Single substitutions in a minibinder against a Vibrio DUF3024 protein

The target was a DUF3024 domain-containing protein from Vibrio sp. 10N.286.49.B3, possibly represented here by a single domain.

Target sequence: MMITNIRHNRLMKLADDLCINRNQNHPVELGKSLFEPYPEGVEFLKAHYLLDSVHSEYTKPIARLVHDIVDETWLLWFVDEKEEWVVYPYLNQPASLEVLLTEIKYDPQGLIWG

Starting binder sequence: NPALGVPLSPRAERAVRRVARMVREGRPVEEMREVIREMRREERADGVPLRVAFAYISAPNLAYRAAKAQ

A model of the two together, with the target as the first chain:
């Protein structure tokens, strides 16, 4: 219980920091990075605004970090060109949370945020 | 538009031009949003992947900001 809550709170803090950093480095006209809790993990979303609106018009989940409680490991999922959720091909085996968050933050393949 | 990392479709380029003109004419901003919504509806009907469609929405947003700064 307490260990699960500590992991959850840490994950939410790391996701928040990631989104804040990305949003500071991107103009709002290109959309904003958001996150939400997801079963056993976190989901990242991209929100798009029309012109100067303060309300997003289109919001779409684009990545999920999911913990496998049996194996005590993390896996990254993304949306492929067919609009299907699949395991991220450049890190298609369990990796540390920090490695996966770094991949999401910098998106070096351009597959996550676009 | 190389700033967006994808080539713009003819539909998106038309939307950019229309939004810039509508700013110059002082049209209500909601009419400009409807131009972008119609572009997105047509893209969805044509099966444009969502990741590409988001880049096309960004182009008229940038054009609006540029026109408002003038």
């Amino acid at each position: 219980m307490m260990i699960t809550n500590i992991r959850h709170n840490r994950l939410m803090k790391l996701a928040d920091d990631l989104c804040i950093n990305r949003n500071q480095n991107h103009p709002v006209e290109l959309g904003k990075s958001l996150f939400e809790p997801y079963p056993e993990g976190v989901e990242f979303l991209k929100a798009h605004y029309l012109l100067d609106s303060v309300h997003s018009e289109y919001t779409k989940p684009i990545a999920r970090l999911v913990h496998d409680i049996v194996d005590e490991t993390w896996l990254l999922w993304f949306v492929d060109e067919k609009e299907e959720w699949v395991v991220y091909p450049y890190l298609n085996q369990p990796a540390s949370l920090e490695v996966l968050l770094t991949e999401i933050k910098y998106d070096p393949q351009g597959l996550i945020w676009g | 538009n190389p700033a967006l990392g994808v080539p713009l479709s003819p539909r998106a380029e038309r939307a950019v031009r229309r939004v810039a003109r509508m700013v110059r004419e002082g049209r209500p901003v909601e009419e400009m949003r409807e131009v972008i919504r119609e572009m997105r509806r047509e893209e969805r009907a044509d099966g444009v992947p969502l990741r590409v469609a988001f880049a096309y929405i960004s182009a008229p947003n940038l054009a609006y900001r540029a026109a408002k700064a003038q």

No experimental measurements were used, and all structures and binding effects are computational predictions.

Step 1. Isoleucine 57 to tyrosine was tested in helix 3 of the binder, where the isoleucine rested against target Tyr58. The variant's predicted affinity stayed about level with that of the starting design, which remained the incumbent. The tyrosine touched target His48 as well as Tyr58, and binder Arg44 formed a salt bridge with target Glu83. The site apparently had room for a ring, but the added contacts brought no clear advantage.

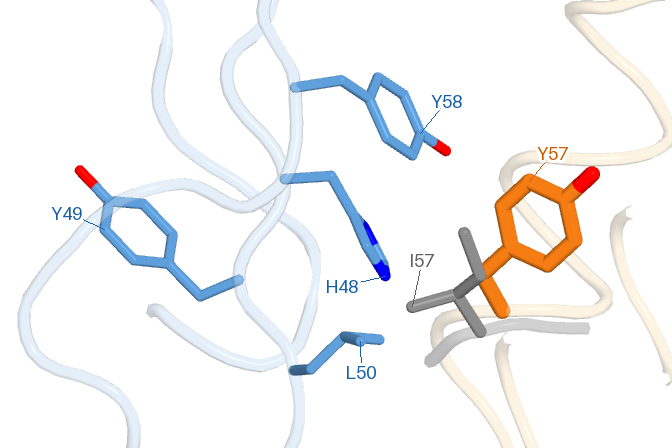
Isoleucine 57 to tyrosine beside target His48, Tyr49, Leu50 and Tyr58, with the old side chain in gray, the new one in orange and target residues in blue. Each close-up shows one of several predicted models, with close polar atoms joined by dashes; some don't hold up in repeat predictions, and the text doesn't count them.

Step 2. Arginine 33 to valine altered helix 2. The arginine lay against target Leu50, Leu51 and Ser53, hydrogen-bonded to the Leu50 backbone and formed a salt bridge with Asp52. The substitution seemed to hurt predicted binding severely and was discarded. The variant could not be placed reliably on the target. A short, nonpolar valine probably could replace neither the arginine's reach along this target loop nor its polar interactions.

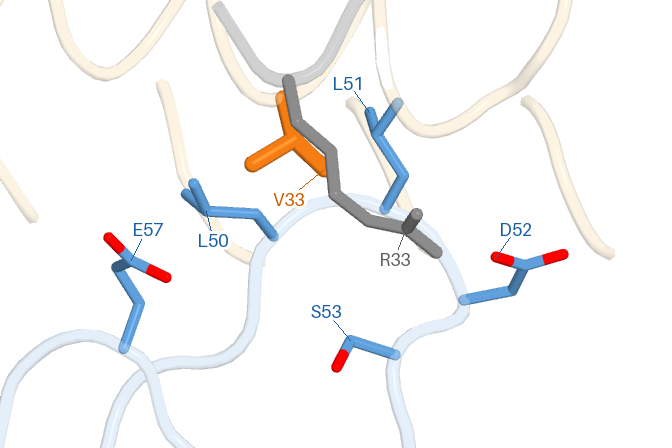
Arginine 33 to valine, overlaid on the earlier design's pose, with target Leu50, Leu51, Asp52, Ser53 and Glu57.

Step 3. Proline 60 to valine changed a helix 3 residue that only grazed target Leu51. Our calculations indicated that it favored complex formation, and the variant became the incumbent. Valine made equally faint contact with Leu51. Elsewhere, binder Phe54 gained a backbone hydrogen bond to target His48, while binder Arg37 stopped packing against Glu57 but kept its salt bridge. Proline lacks the amide hydrogen used in helical hydrogen bonding, so its removal may have helped by regularizing the helix.

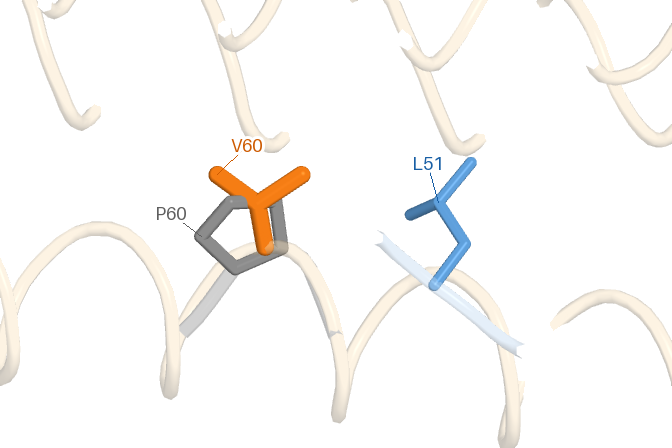
Proline 60 to valine, shown with target Leu51.

Step 4. Arginine 37 to methionine replaced a helix 2 side chain that leaned on target Leu50 and paired with Glu57. With this substitution, the complex was expected to be much less stable, and the incumbent stood. Methionine touched target Tyr58 instead. Binder Arg40 gained a hydrogen bond to Tyr58 and binder Pro49 met Glu81, but binder Asn61 lost its hydrogen bond to the Glu29 backbone. The new contacts apparently could not make up for the missing charge pair and Leu50 packing.

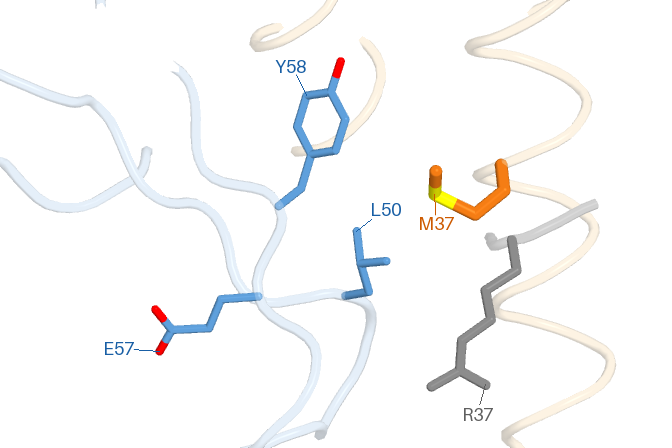
Arginine 37 to methionine, shown with target Leu50, Glu57 and Tyr58.

Step 5. Alanine 53 to valine enlarged a helix 3 residue that had no consistent contact with the target. With valine in place, the binder was predicted to outbind the incumbent, and it was carried forward. The valine also lacked steady target contact. Binder Arg44 gained a salt bridge with target Glu83, while binder Phe54 lost its packing on Lys46 and its backbone hydrogen bond to His48, and binder Ile57 left His48. These shifts did not clearly explain the gain, which may have arisen from packing within the binder.

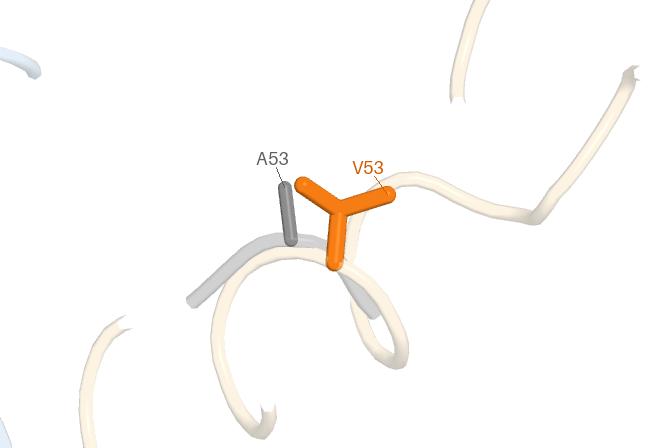
Alanine 53 to valine, with no target residue near enough to be drawn.

Step 6. Proline 49 to aspartate affected the binder loop before helix 3, where the proline brushed target Glu83. Upon this substitution, the complex was predicted to form far less readily, and the incumbent was kept. No dependable binding arrangement emerged. A negative charge near Glu83 may have been repelled, and the loop may also have needed the rigidity of proline.

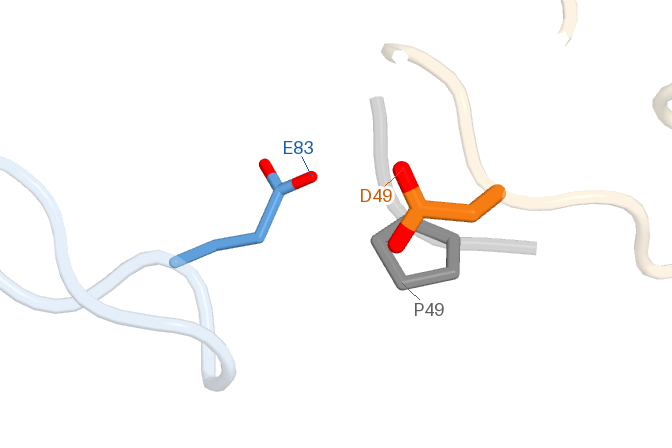
Proline 49 to aspartate, shown with target Glu83.

Step 7. Arginine 37 to phenylalanine put an aromatic ring in place of the helix 2 residue that contacted target Leu50 and formed the salt bridge with Glu57. The variant's predicted affinity sank far below the incumbent's, and it was dropped. Its position on the target was uncertain. Like methionine, phenylalanine offered no positive charge to Glu57, which suggested that hydrophobic bulk was a poor substitute here.

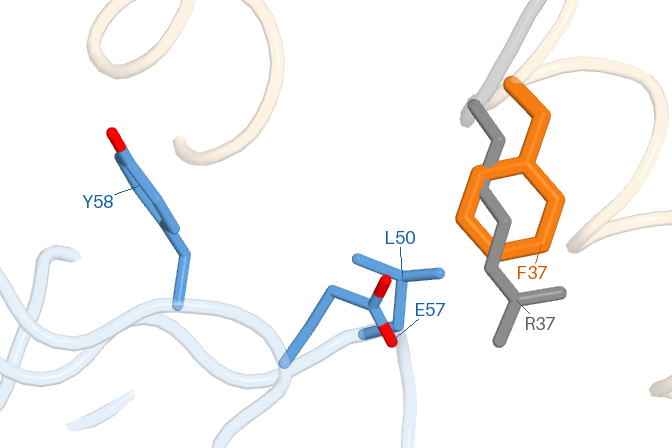
Arginine 37 to phenylalanine, shown with target Leu50, Glu57 and Tyr58.

Step 8. Arginine 65 to phenylalanine changed a helix 3 residue that lay against target Glu29 and formed a salt bridge with it. The substitution seemed to matter little for predicted binding and was not adopted. The ring touched target Glu29, Leu51 and Asp52. Binder Ser58 lost its hydrogen bond to the Glu29 backbone, and binder Leu62 lost contact with Glu29. The broader packing may have roughly offset these losses and that of the salt bridge.

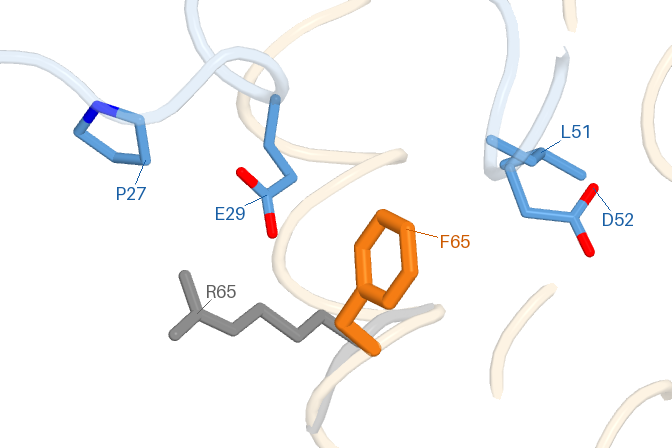
Arginine 65 to phenylalanine, shown with target Pro27, Glu29, Leu51 and Asp52.

Step 9. Phenylalanine 54 to leucine replaced a helix 3 ring that sat against His48, Tyr58 and Lys60 on the target's strands. Our calculations indicated that it strongly disfavored complex formation, so the incumbent remained. Leucine kept His48 and Tyr58 but no longer reached Lys60. Binder Ile57 shifted from target Tyr58 to Leu50, binder Leu50 met Tyr58, binder Arg40 paired with Glu57, and binder Arg51 left Gly114. The smaller side chain probably filled the site incompletely and let its neighbors rearrange.

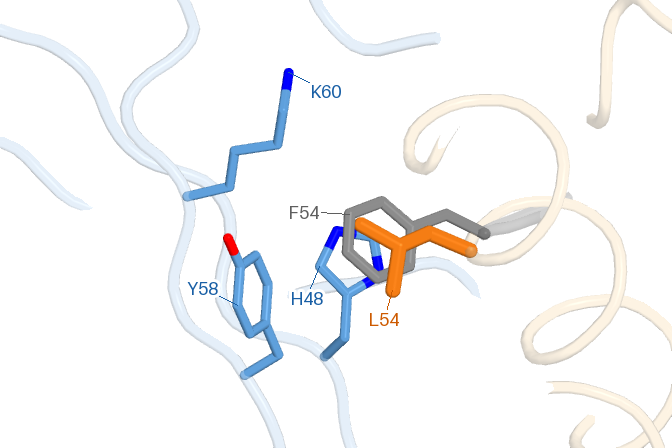
Phenylalanine 54 to leucine, shown with target His48, Tyr58 and Lys60.

Step 10. Phenylalanine 54 to tryptophan placed a larger ring at the same site against target His48, Tyr58 and Lys60. The resulting complex was expected to be less stable, and the substitution was rejected. Tryptophan touched target Lys46 and His48 but neither Tyr58 nor Lys60, and binder Ile57 again lost Tyr58. Both replacements had thus given up Lys60 and disturbed the packing around Tyr58, suggesting a site suited to the size and shape of phenylalanine.

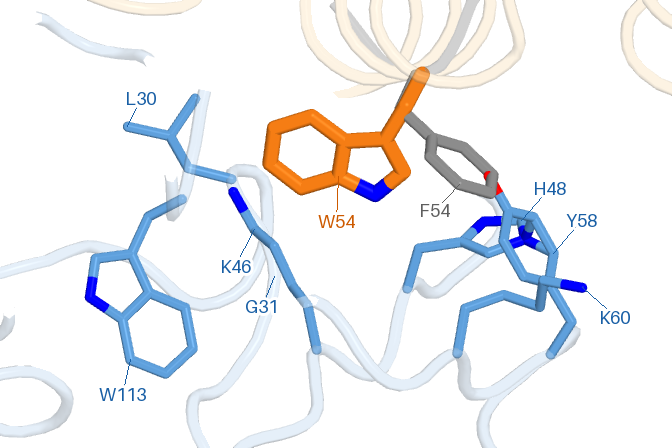
Phenylalanine 54 to tryptophan, shown with nearby target residues including Lys46, His48, Tyr58 and Lys60.

Step 11. Arginine 40 to lysine conserved the charge of a helix 2 residue that rested on target Tyr58. With lysine in place, the binder appeared in the calculations to outbind the incumbent, and it took over that role. Lysine kept the Tyr58 contact, and binder Ile57 gained packing against target Leu50. The slimmer side chain may have let the neighboring surfaces settle together, although the contacts changed too little to establish this.

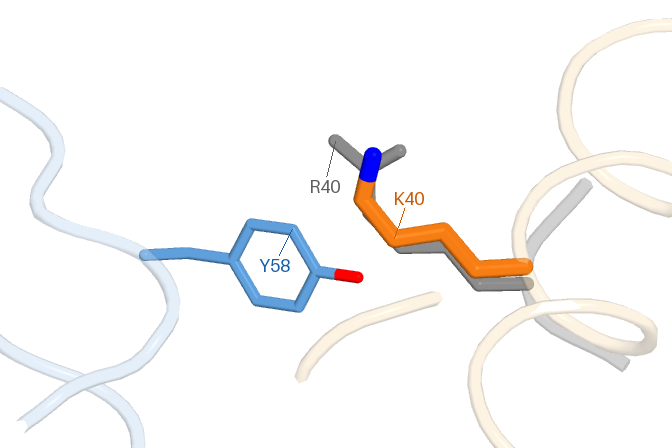
Arginine 40 to lysine, shown with target Tyr58.

Step 12. Arginine 37 to tyrosine introduced a hydroxyl-bearing ring where the arginine met target Leu50 and paired with Glu57. Upon this substitution, the modelled complex formed far less readily, and the incumbent was retained. The calculations did not settle on a trustworthy placement. Methionine, phenylalanine and tyrosine all lacked a positive charge, so loss of the Glu57 salt bridge was the simplest common explanation, and a hydroxyl apparently could not compensate.

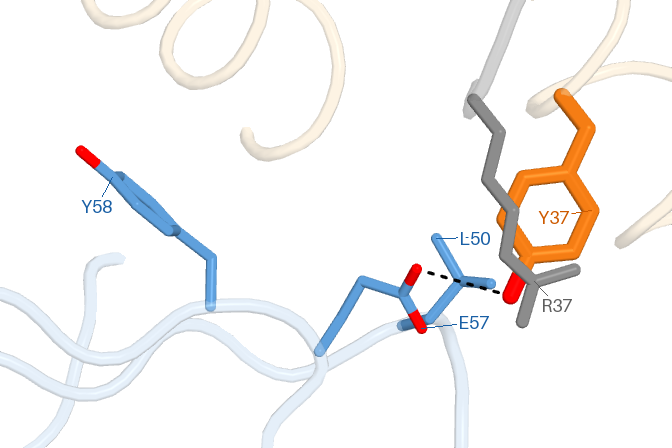
Arginine 37 to tyrosine, shown with target Leu50, Glu57 and Tyr58.

Step 13. Arginine 44 to histidine shortened the helix 2 residue that formed a salt bridge with target Glu83. The variant's predicted affinity stayed roughly level with the incumbent's, and arginine was kept. Histidine made no lasting contact with the target. The salt bridge therefore probably contributed little, consistent with step 1, where its appearance brought no clear gain.

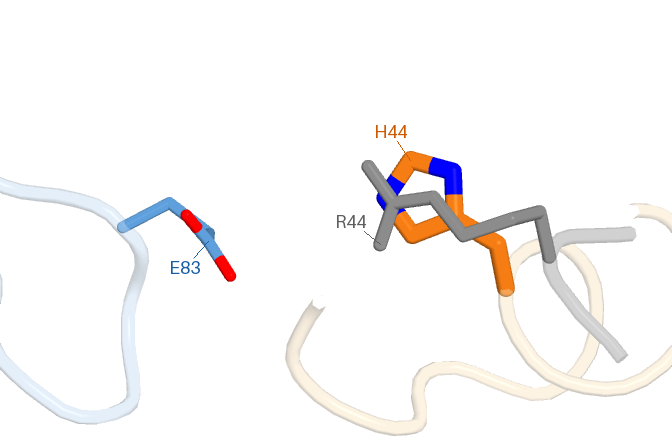
Arginine 44 to histidine, shown with target Glu83.

Step 14. Leucine 62 to phenylalanine enlarged a helix 3 residue nestled against target Glu29 and Leu30. The substitution seemed to hurt predicted binding greatly and was not carried forward. The ring kept those contacts and added target Pro27, but binder Val29 and Met32 lost target Leu51, and binder Arg33 lost Ser53. The extra bulk may have tilted the binder, drawing helix 2 away from the target loop.

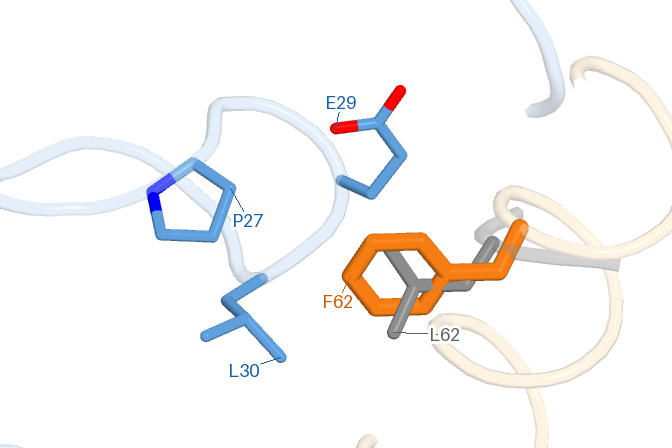
Leucine 62 to phenylalanine, shown with target Pro27, Glu29 and Leu30.

Step 15. Arginine 51 to glutamine neutralized a helix 3 residue in light contact with target Gly114. Our calculations indicated that it strongly disfavored complex formation, leaving the incumbent unchanged. Glutamine only skimmed target Ile62, Ile112 and Trp113, while binder Val29 lost target Leu51 and binder Arg33 lost Ser53. The arginine's faint contact did not explain so large an effect. Its charge may have helped orient the binder against this acidic target.

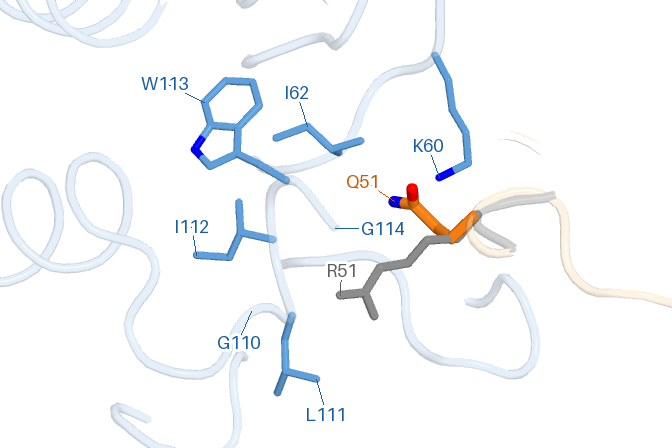
Arginine 51 to glutamine, shown with nearby target residues including Ile62, Ile112, Trp113 and Gly114.

Step 16. Serine 58 to lysine replaced a small helix 3 residue that hydrogen-bonded to the backbone of target Glu29 and touched Leu30. With this substitution, the complex was expected to be far less stable, and the incumbent stood. Lysine kept Leu30 and hydrogen-bonded to the Gly114 backbone, but gave up the Glu29 bond and came close to the like charge of target Lys46. Binder Asn61 gained packing on target Leu51 and binder Arg65 on Pro27, whereas binder Leu62 and Arg65 lost their packing on Glu29 and binder Val29 lost Leu51. Repulsion and a loosened hold on Glu29 were the likely causes.

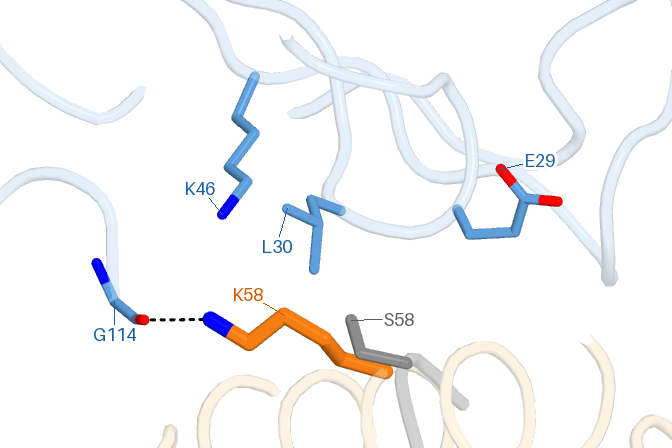
Serine 58 to lysine, shown with target Glu29, Leu30, Lys46 and Gly114.

The best design overall combined proline 60 to valine, alanine 53 to valine and arginine 40 to lysine. It was predicted to bind far better than the starting design, and its interface was modelled with confidence.

Final binder sequence: NPALGVPLSPRAERAVRRVARMVREGRPVEEMREVIREMKREERADGVPLRVVFAYISAVNLAYRAAKAQ

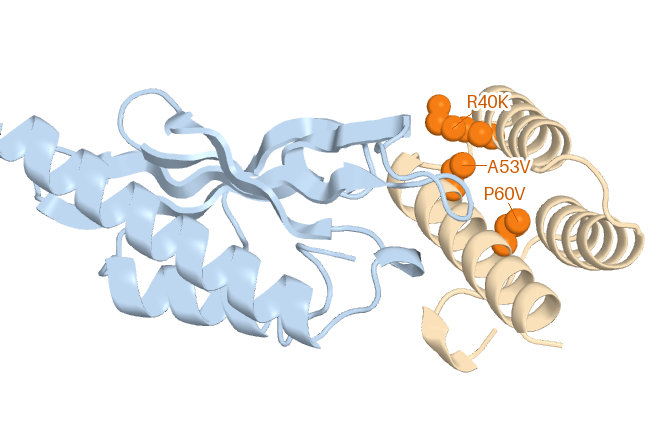
The whole final complex, with the target in pale blue, the binder in pale orange and side chains that differ from the start as orange spheres.

The predictions favored a binder that gripped the target loop from Tyr49 to Ser53 with helices 2 and 3. Nonpolar binder Val29, Met32 and Ile36, together with Tyr64, packed against target Leu51, and binder Asn61 hydrogen-bonded to the backbone of target Glu29, Tyr49 and Leu51. These binder positions were not varied, so their importance was inferred from contacts alone. Among tested positions, the predictions favored arginine at 33 and 37, opposite target Asp52 and Glu57, and phenylalanine at 54, against His48, Tyr58 and Lys60. Small, hydrogen-bonding Ser58 and medium-sized Leu62 suited the target's Glu29 and Leu30, while binder Lys40 suited target Tyr58. Binder Pro49 and Arg51 were worth keeping despite their slight contact, and valine was preferred at binder positions 53 and 60, probably for indirect reasons. Binder positions 44, 57 and 65 tolerated the replacements tried.

The predictions argued against uncharged replacements for binder Arg33, Arg37 or Arg51, a smaller or larger side chain at 54, and added bulk at 62. They also disfavored placing like charges together, as with an acidic residue near target Glu83 or a long basic one near target Lys46.